The target is a dystroglycan-type cadherin-like domain-containing protein from Actinomycetes: MVAPEPKLGTAPLPAPHDGDLYETRVTTNTPATVRYEVTGGALPKGPRLNKDTGGITGVPEDETKAECTVTARNTDGLPDARATYTITVRPLTPAR

The starting binder is an antibody Fv: VH: EVQLVESGGGLVQPGGSLRLSCAASGFTLDDYYMHWVRQAPGKGLEWVAYINLDFDTTDYADSVKGRFTISADTSKNTAYLQMNSLRAEDTAVYYCARSLDGPGTVGVPTFAYWGQGTLVTVSS VL: DIQMTQSPSSLSASVGDRVTITCRASQDIRKYLAWYQQKPGKAPKLLIYSADTLQSGVPSRFSGSGSGTDFTLTISSLQPEDFATYYCQQAVNLPYTFGQGTKVEIK

Computed backbone of the complex, before any changes:
């Protein structure tokens, strides 16, 4: 059986706080083997995309609203999948 | 200081091949997207290809896909564009360019540094 | 592909004039737009990225604005060294595409 065409998930990514460990991921909705790359826009400073898992991990260093286009590249000849995500890095909440 | 120097341009007949070089200094290629952008005489700019050595990825404009191959040699800090099956419409000044130096992957397809270009002329 | 359309194609202006160049994208590119200046025989020079952020070393008379599909480059007081061709470029999706250029000439 030929693997289905990869499609990226459309769920919003969580909004981290500046200075907190951020851990989320971008995944395909199909079993096709893919590699992940940022092909437009930018991630927040700090977090990095894992090309094999789609994981986005790291500690954001600045308050920002980052928008990035992620391409899930198929190595088996199927079309790539692409989606744009927003990651809003919120300021630290003052202690009460 | 960042510098990019292209070489390898020249006159070639249709169907021929050329290899362009982009020698980089002031940074390591591994850390950035390297691009080729071309400009036909008297015309605008056209993105051609990129390579990202960290992600082991390449991509190409449809007009050159299957004919051009971008590569790099990290020991020489040099990117290359192998151009095969050249056509008259490939006649252009070819620039290499590096992505913007900023937080994260800010401005990945924004061309912050450019070489001075090398002319490729494809003519009978 | 995302088409980038600049207006005007050329303009004539005097030193000291305020110059405005527009760029329209065929689809929403958010703020992922760059502006470049190119003089004859030279490589392009990045002026502005992310629609409104001035590249280091670029004079403050240059500014950018806009988001979505409509963008503007403004030169607040044109100087002799600003006579050049200007290009916009979308940075959101492959293939990365440029406007056709706007030539700014001395009157």
């Amino acid at each position: 059986m030929v693997a289905p065409e990869p499609k990226l998930g459309t769920a919003p990514l969580p909004a981290p706080h500046d200075g907190d460990l951020y851990e989320t991921r971008v995944t395909t909705n199909t079993p096709a083997t893919v590699r992940y790359e940022v092909t437009g826009g930018a991630l927040p400073k700090g977090p990095r995309l894992n090309k094999d898992t789609g994981g986005i991990t790291g500690v954001p260093e600045d308050e920002t609203k980052a928008e990035c286009t992620v391409t899930a590249r198929n190595t088996d000849g199927l079309p790539d999948a692409r989606a744009t995500y927003t990651i809003t890095v919120r300021p630290l909440t003052p202690a009460r | 200081e960042v510098q990019l120097v292209e070489s390898g341009g020249g006159l070639v007949q249709p169907g021929g091949s050329l290899r362009l070089s982009c020698a980089a200094s002031g940074f390591t290629l591994d850390d950035y997207y390297m691009h080729w952008v071309r400009q036909a005489p008297g015309k605008g700019l056209e993105w051609v290809a990129y390579i990202n050595l960290d992600f082991d990825t390449t991509d190409y404009a449809d007009s050159v896909k299957g004919r051009f191959t971008i590569s790099a040699d990290t020991s020489k800090n040099t990117a290359y564009l192998q151009m095969n099956s050249l056509r008259a419409e490939d006649t252009a000044v070819y620039y290499c360019a590096r992505s913007l130096d900023g937080p994260g992957t800010v401005g990945v397809p924004t061309f912050a540094y450019w070489g001075q270009g090398t002319l490729v002329t494809v003519s009978s | 592909d995302i088409q980038m359309t600049q207006s005007p194609s050329s303009l004539s202006a005097s030193v000291g004039d305020r110059v405005t160049i527009t760029c329209r994208a065929s689809q929403d590119i958010r703020k992922y737009l760059a502006w470049y200046q190119q003089k004859p025989g030279k490589a392009p020079k990045l002026l502005i990225y992310s629609a409104d952020t001035l590249q280091s070393g670029v004079p403050s008379r240059f500014s950018g604005s806009g988001s979505g599909t409509d963008f503007t480059l403004t030169i607040s007081s044109l100087q002799p060294e600003d006579f050049a061709t200007y290009y916009c470029q979308q940075a959101v999706n492959l293939p990365y595409t440029f406007g056709q250029g706007t030539k700014v000439e001395i009157k």

The site spans strands containing Glu37, Thr39, Glu67, Thr69, Arg73 and Arg82, and loop residues including Gly41 to Leu43. Binder residues are marked HC (heavy chain) or LC (light chain) and numbered sequentially along each chain; unmarked residues belong to the target. Nothing here has been made or assayed, so all structures and outcomes are predictions. Each design is built from and compared with the incumbent, the best sequence so far.

## Design 1

HC Thr57→Ser removes a methyl group in CDR-H2. The starting antibody has no reliable pose, so its contacts are unknown. The substitution is predicted to be neutral and is not kept, although the serine hydrogen-bonds to Glu37.

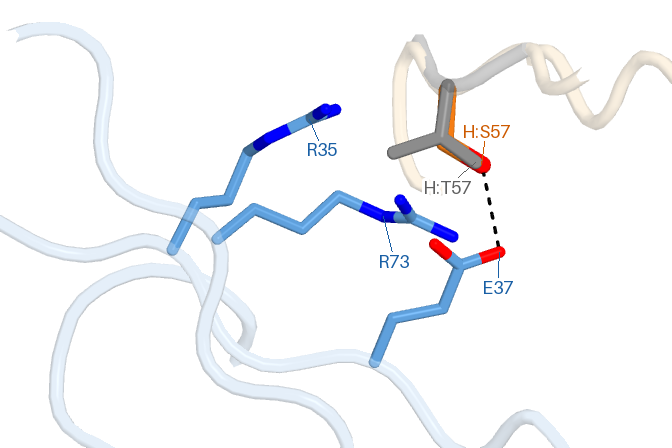
HC Thr57→Ser near Arg35, Glu37 and Arg73, with the old side chain gray, the new one orange and target residues blue. Dashes in these pictures mark polar contacts in a single prediction; the description keeps to bonds found in a majority of the models.

## Design 2

HC Tyr33→Arg + HC Tyr50→Ile + HC Pro103→Ala alters all three heavy-chain loops, whose contacts are still undefined. The combination is predicted to be deleterious. No dependable pose emerges to explain why.

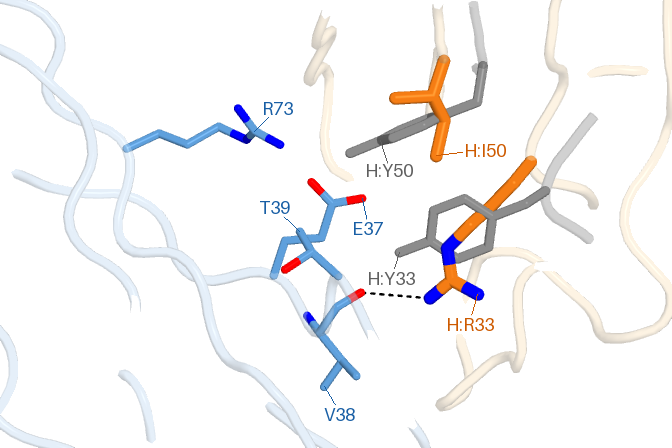
HC Tyr33→Arg + HC Tyr50→Ile, shown with Glu37, Val38, Thr39 and Arg73.

## Design 3

HC Asn52→Val + LC Tyr32→Lys replaces an amide in CDR-H2 and a ring in CDR-L1, neither with known partners. The predicted effect is deleterious, and the placement remains too uncertain to interpret.

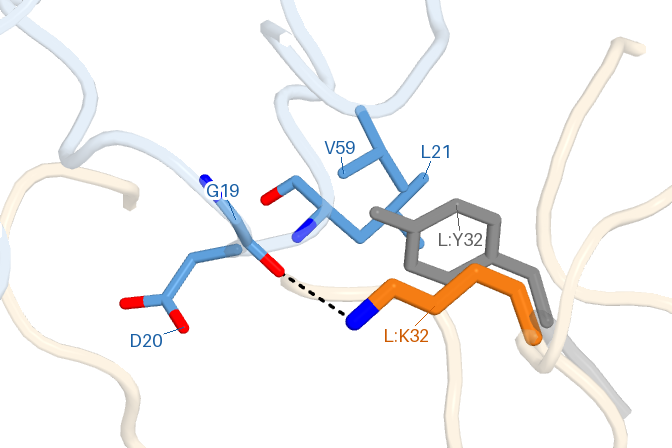
LC Tyr32→Lys with Gly19, Asp20, Leu21 and Val59, the old binder overlaid on the new pose.

## Design 4

HC Tyr50→Phe + LC Leu94→Met removes a hydroxyl and unbranches a CDR-L3 side chain, again without known contacts. This pair is predicted to be deleterious. With docking unresolved, the starting sequence remains the incumbent.

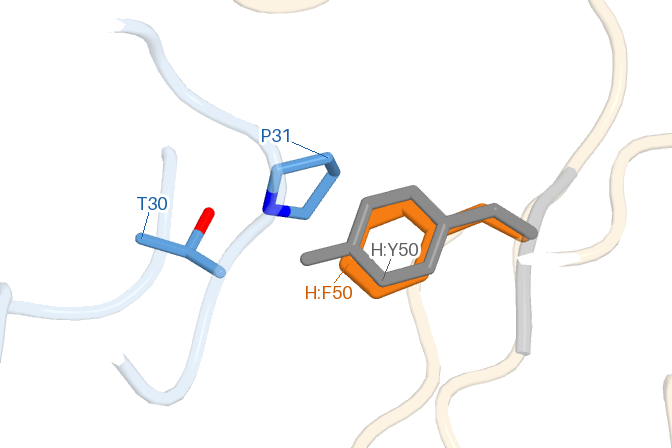
HC Tyr50→Phe with Thr30 and Pro31, the old binder overlaid on the new pose.

## Design 5

HC Thr57→Ser + HC Gly104→Glu + HC Val108→Pro joins the earlier serine to two CDR-H3 substitutions, at positions with no established partners. The set is predicted to be beneficial and becomes the incumbent.

HC Ser57 hydrogen-bonds to Glu37, HC Glu104 grazes Arg48, and HC Pro108 brushes Gly41 and Ala42. Since the serine alone was neutral, the loop changes probably contribute. Losing a glycine and gaining a proline may stiffen CDR-H3 in a useful shape.

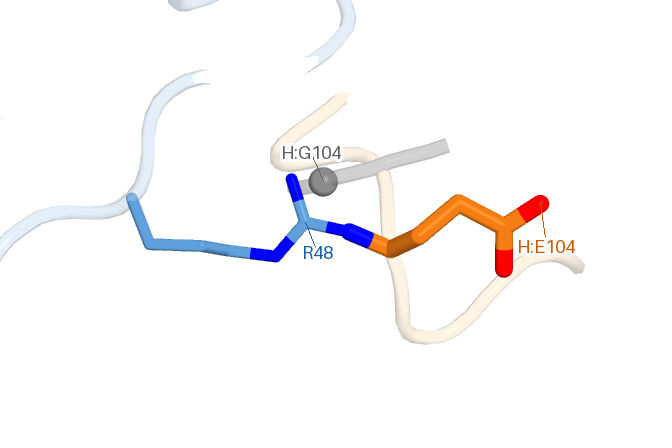
HC Gly104→Glu beside Arg48, the old binder overlaid on the new pose.

## Design 6

LC Val92→Leu enlarges a CDR-L3 residue whose backbone hydrogen-bonds to Thr69. The change is predicted to be beneficial and is carried forward.

The backbone bond persists. Elsewhere, LC Lys31 loses a hydrogen bond to Thr64, LC Tyr32 leaves Ala42, and LC Arg30 no longer lies close to Lys65. Separating those last two positive charges may account for the gain.

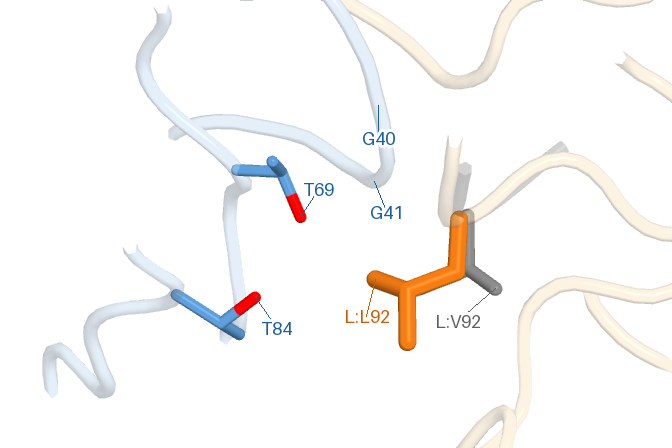
LC Val92→Leu among Gly40, Gly41, Thr69 and Thr84.

## Design 7

LC Leu94→Met now comes alone, replacing a leucine that rests against Thr39. It is predicted to be deleterious. Methionine touches the same threonine, so the contacts offer no explanation, though its more flexible chain may cost more to hold still.

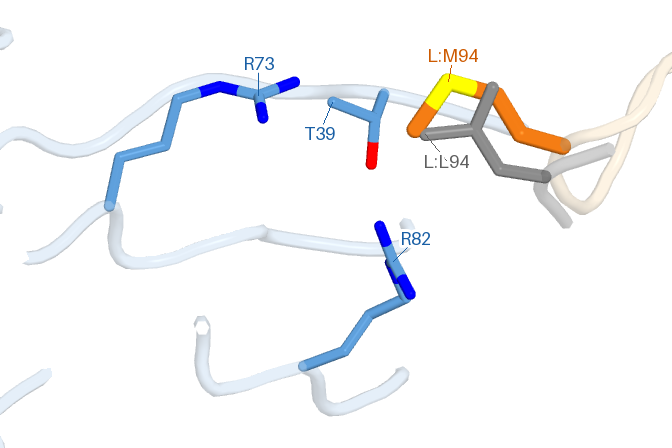
LC Leu94→Met with Thr39, Arg73 and Arg82.

## Design 8

HC Tyr50→Trp + LC Leu94→Gly changes a tyrosine that lies against Glu37 and hydrogen-bonds to both Glu37 and Arg73, along with the leucine on Thr39. The prediction is strongly deleterious.

The pose becomes unreliable. Tryptophan lacks the hydroxyl that can both donate and accept hydrogen bonds, and glycine has no side chain to cover Thr39. Either loss could be responsible.

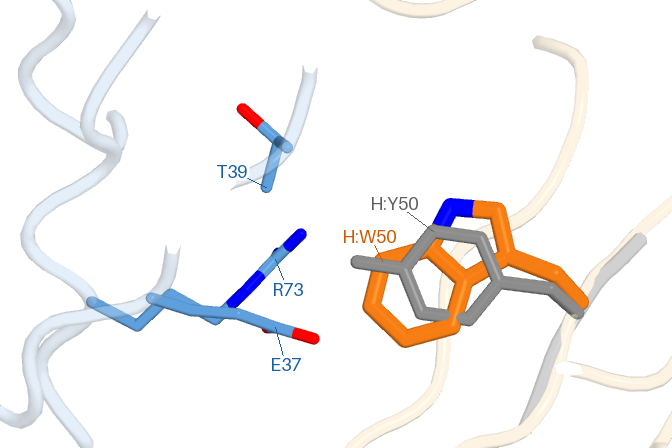
HC Tyr50→Trp with Glu37, Thr39 and Arg73.

## Design 9

HC Gly107→Val + LC Asn93→Ser replaces a glycine that skims Gly41 and Ala42 and an asparagine hydrogen-bonded to Thr69. Together they are predicted to be deleterious.

The valine only brushes Ala42, and the serine grazes Gly40 without bonding to Thr69. HC Pro108 and LC Arg30 gain packing, but HC Val106 loses its backbone hydrogen bond with Leu43. A branched residue next door may distort CDR-H3, although the serine could share the blame.

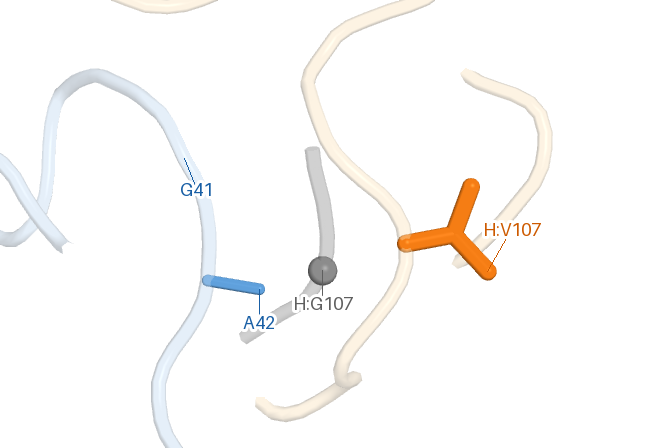
HC Gly107→Val beside Gly41 and Ala42.

## Design 10

In HC Phe55→Tyr + LC Arg30→Phe, the outgoing phenylalanine contacts Tyr36, Glu37 and Lys51, while the arginine lies against Glu67 and forms a salt bridge with it. The pair is predicted to be beneficial, giving a new incumbent.

HC Tyr55 stays against Glu37 and Lys51, and its backbone hydrogen-bonds to Arg35. LC Phe30 covers Glu67 and Thr84. LC Tyr32 gains a hydrogen bond to Glu67, and LC Leu94 reaches Arg82. These gains plausibly outweigh a surface salt bridge, which water weakens, but neither substitution can be credited alone.

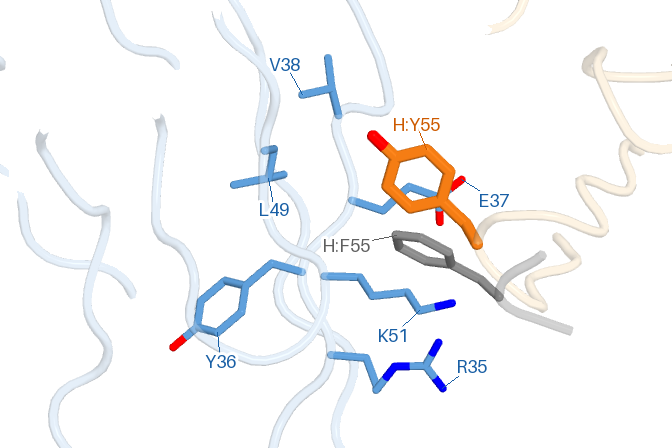
HC Phe55→Tyr with Arg35, Tyr36, Glu37, Val38, Leu49 and Lys51.

## Design 11

LC Asn93→Asp puts a charge on a residue that now only grazes Thr69 and Arg82. The predicted effect is neutral, and the incumbent stands. The aspartate forms a salt bridge with Arg82, but HC Asp59 loses its own, so the binder seems merely to trade one bridge for another.

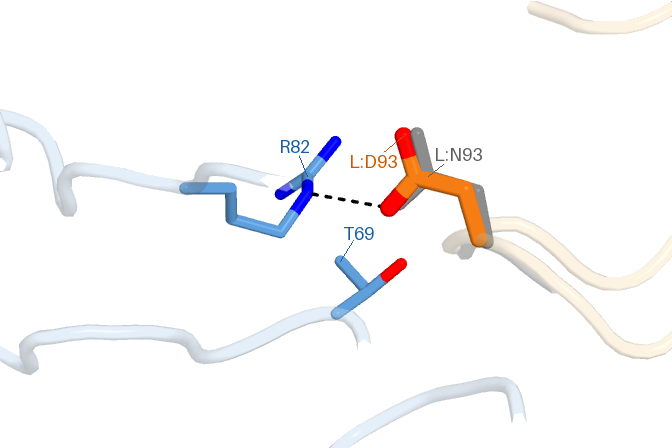
LC Asn93→Asp with Thr69 and Arg82.

## Design 12

HC Tyr55→Ile + HC Gly107→Asn + LC Tyr32→Pro replaces the ring on Glu37 and Lys51, the glycine near Gly41 and Ala42, and a tyrosine that contacts Gly41, Ala42 and Glu67. That last tyrosine also hydrogen-bonds to the side chain and backbone of Glu67. The trio is predicted to be severely deleterious.

The isoleucine packs but loses the backbone bond to Arg35, the asparagine bonds to the Val38 backbone, and the proline retains only Gly41. Despite new CDR-H2 contacts, both bonds to Glu67 disappear, a likely cost. The bond between HC Val106 and Leu43 also breaks, as it did when HC Gly107 was last replaced.

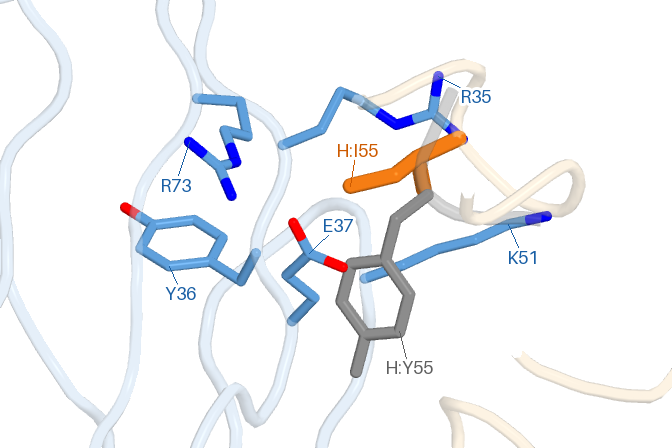
HC Tyr55→Ile with Arg35, Tyr36, Glu37, Lys51 and Arg73, the old binder overlaid on the new pose.

## Design 13

HC Tyr33→Val + HC Asp59→Glu + LC Phe30→Arg changes a tyrosine bonded to Glu37 and the Val38 backbone, an aspartate bridging Arg73 and Arg82, and the ring on Glu67 and Thr84. The outcome is predicted to be deleterious.

The glutamate keeps both salt bridges, but the valine makes no lasting contact and the arginine touches only Glu67. Losing the two rings is therefore the likelier cause.

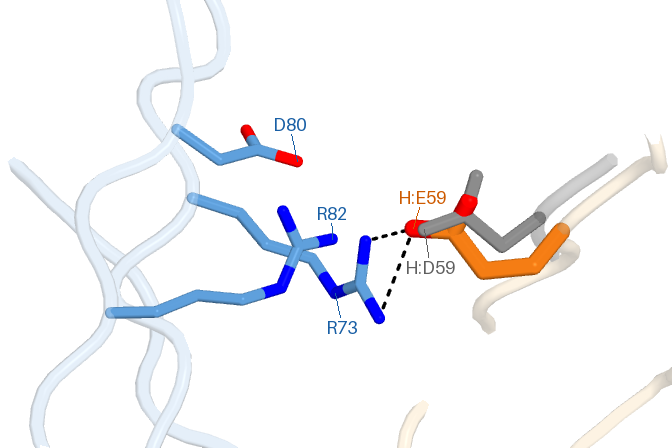
HC Asp59→Glu with Arg73, Asp80 and Arg82.

## Design 14

HC Asp59→Trp replaces the aspartate that pairs with Arg73 and Arg82 while sitting near the like-charged Asp80. This substitution is predicted to be neutral and is not adopted.

Tryptophan hydrogen-bonds to Glu37 and spreads over Glu37, Thr39, Thr71 and Arg73. Other CDR-H2 residues gain hydrogen bonds, but the salt bridges go and HC Tyr33 loses its hold on Glu37 and Val38. Gains and losses appear to cancel.

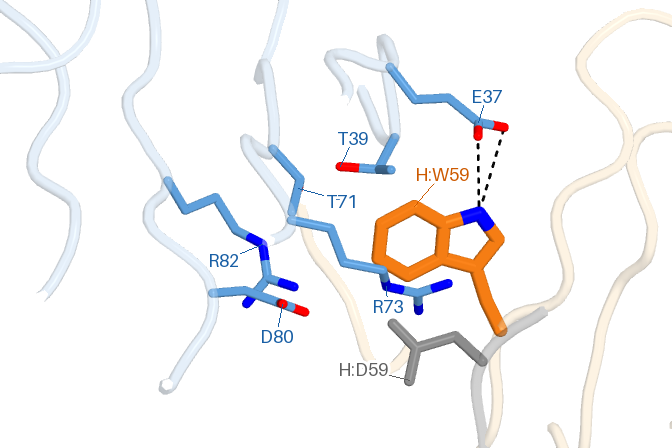
HC Asp59→Trp with Glu37, Thr39, Thr71, Arg73, Asp80 and Arg82.

## Design 15

HC Tyr50→Glu + LC Leu92→Gly replaces the tyrosine linking Glu37 and Arg73 and the leucine whose backbone bonds to Thr69. The pair is predicted to be strongly deleterious.

Glycine preserves the backbone bond. The glutamate, however, loses the tyrosine's hydrogen bonds and sits close to Glu37, as HC Asp59 now does after losing its bridge to Arg82. Repulsion among these carboxylates is a likely cause, though glycine may also loosen CDR-L3.

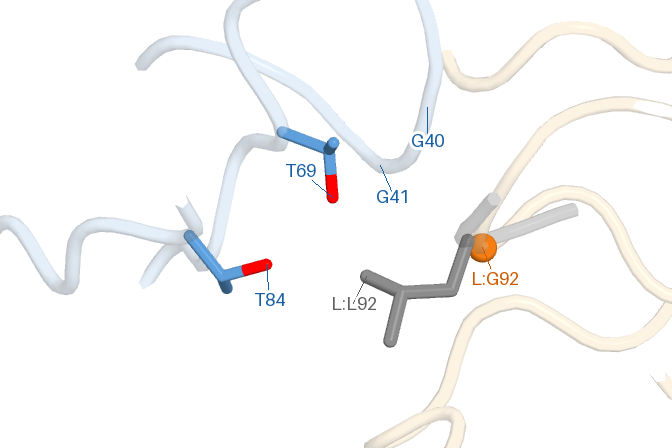
LC Leu92→Gly among Gly40, Gly41, Thr69 and Thr84.

## What the target asks of a binder

Design 10 is the best overall, with a confidently modelled interface and a large predicted improvement over the start. It carries HC Phe55→Tyr + HC Thr57→Ser + HC Gly104→Glu + HC Val108→Pro + LC Arg30→Phe + LC Val92→Leu.

Its sequence is: VH: EVQLVESGGGLVQPGGSLRLSCAASGFTLDDYYMHWVRQAPGKGLEWVAYINLDYDSTDYADSVKGRFTISADTSKNTAYLQMNSLRAEDTAVYYCARSLDGPETVGPPTFAYWGQGTLVTVSS VL: DIQMTQSPSSLSASVGDRVTITCRASQDIFKYLAWYQQKPGKAPKLLIYSADTLQSGVPSRFSGSGSGTDFTLTISSLQPEDFATYYCQQALNLPYTFGQGTKVEIK

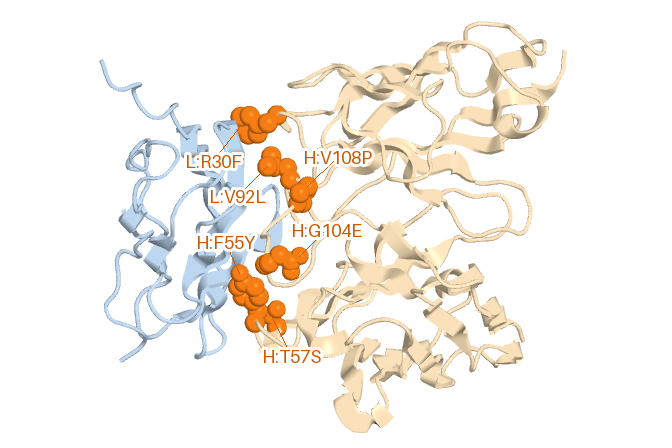
The final complex, with the target pale blue, the binder pale orange and side chains that differ from the start as orange spheres.

The predictions favor surrounding Glu37 with uncharged hydrogen-bond donors and rings: HC Tyr33, HC Tyr50, HC Tyr55 and HC Ser57. Glu67 is similarly served by LC Tyr32 and LC Phe30. Around Thr39 they favor LC Leu94, alongside LC Tyr96, which bonds to the target backbone. LC Leu92 is preferred to valine where the backbone meets Thr69.

Along Gly40 to Leu43, the favored CDR-H3 has a compact stretch of HC Val106, HC Gly107, HC Pro108 and HC Pro109, which preserves the backbone bond to Leu43. HC position 59 is more permissive, accepting either an acid for Arg73 and Arg82 or a broad tryptophan ring.

The predictions argue against placing an acid beside Glu37, removing the interface tyrosines or enlarging HC Gly107, though these lessons come from combined substitutions. A new contact also offers little predicted benefit when it displaces an existing one.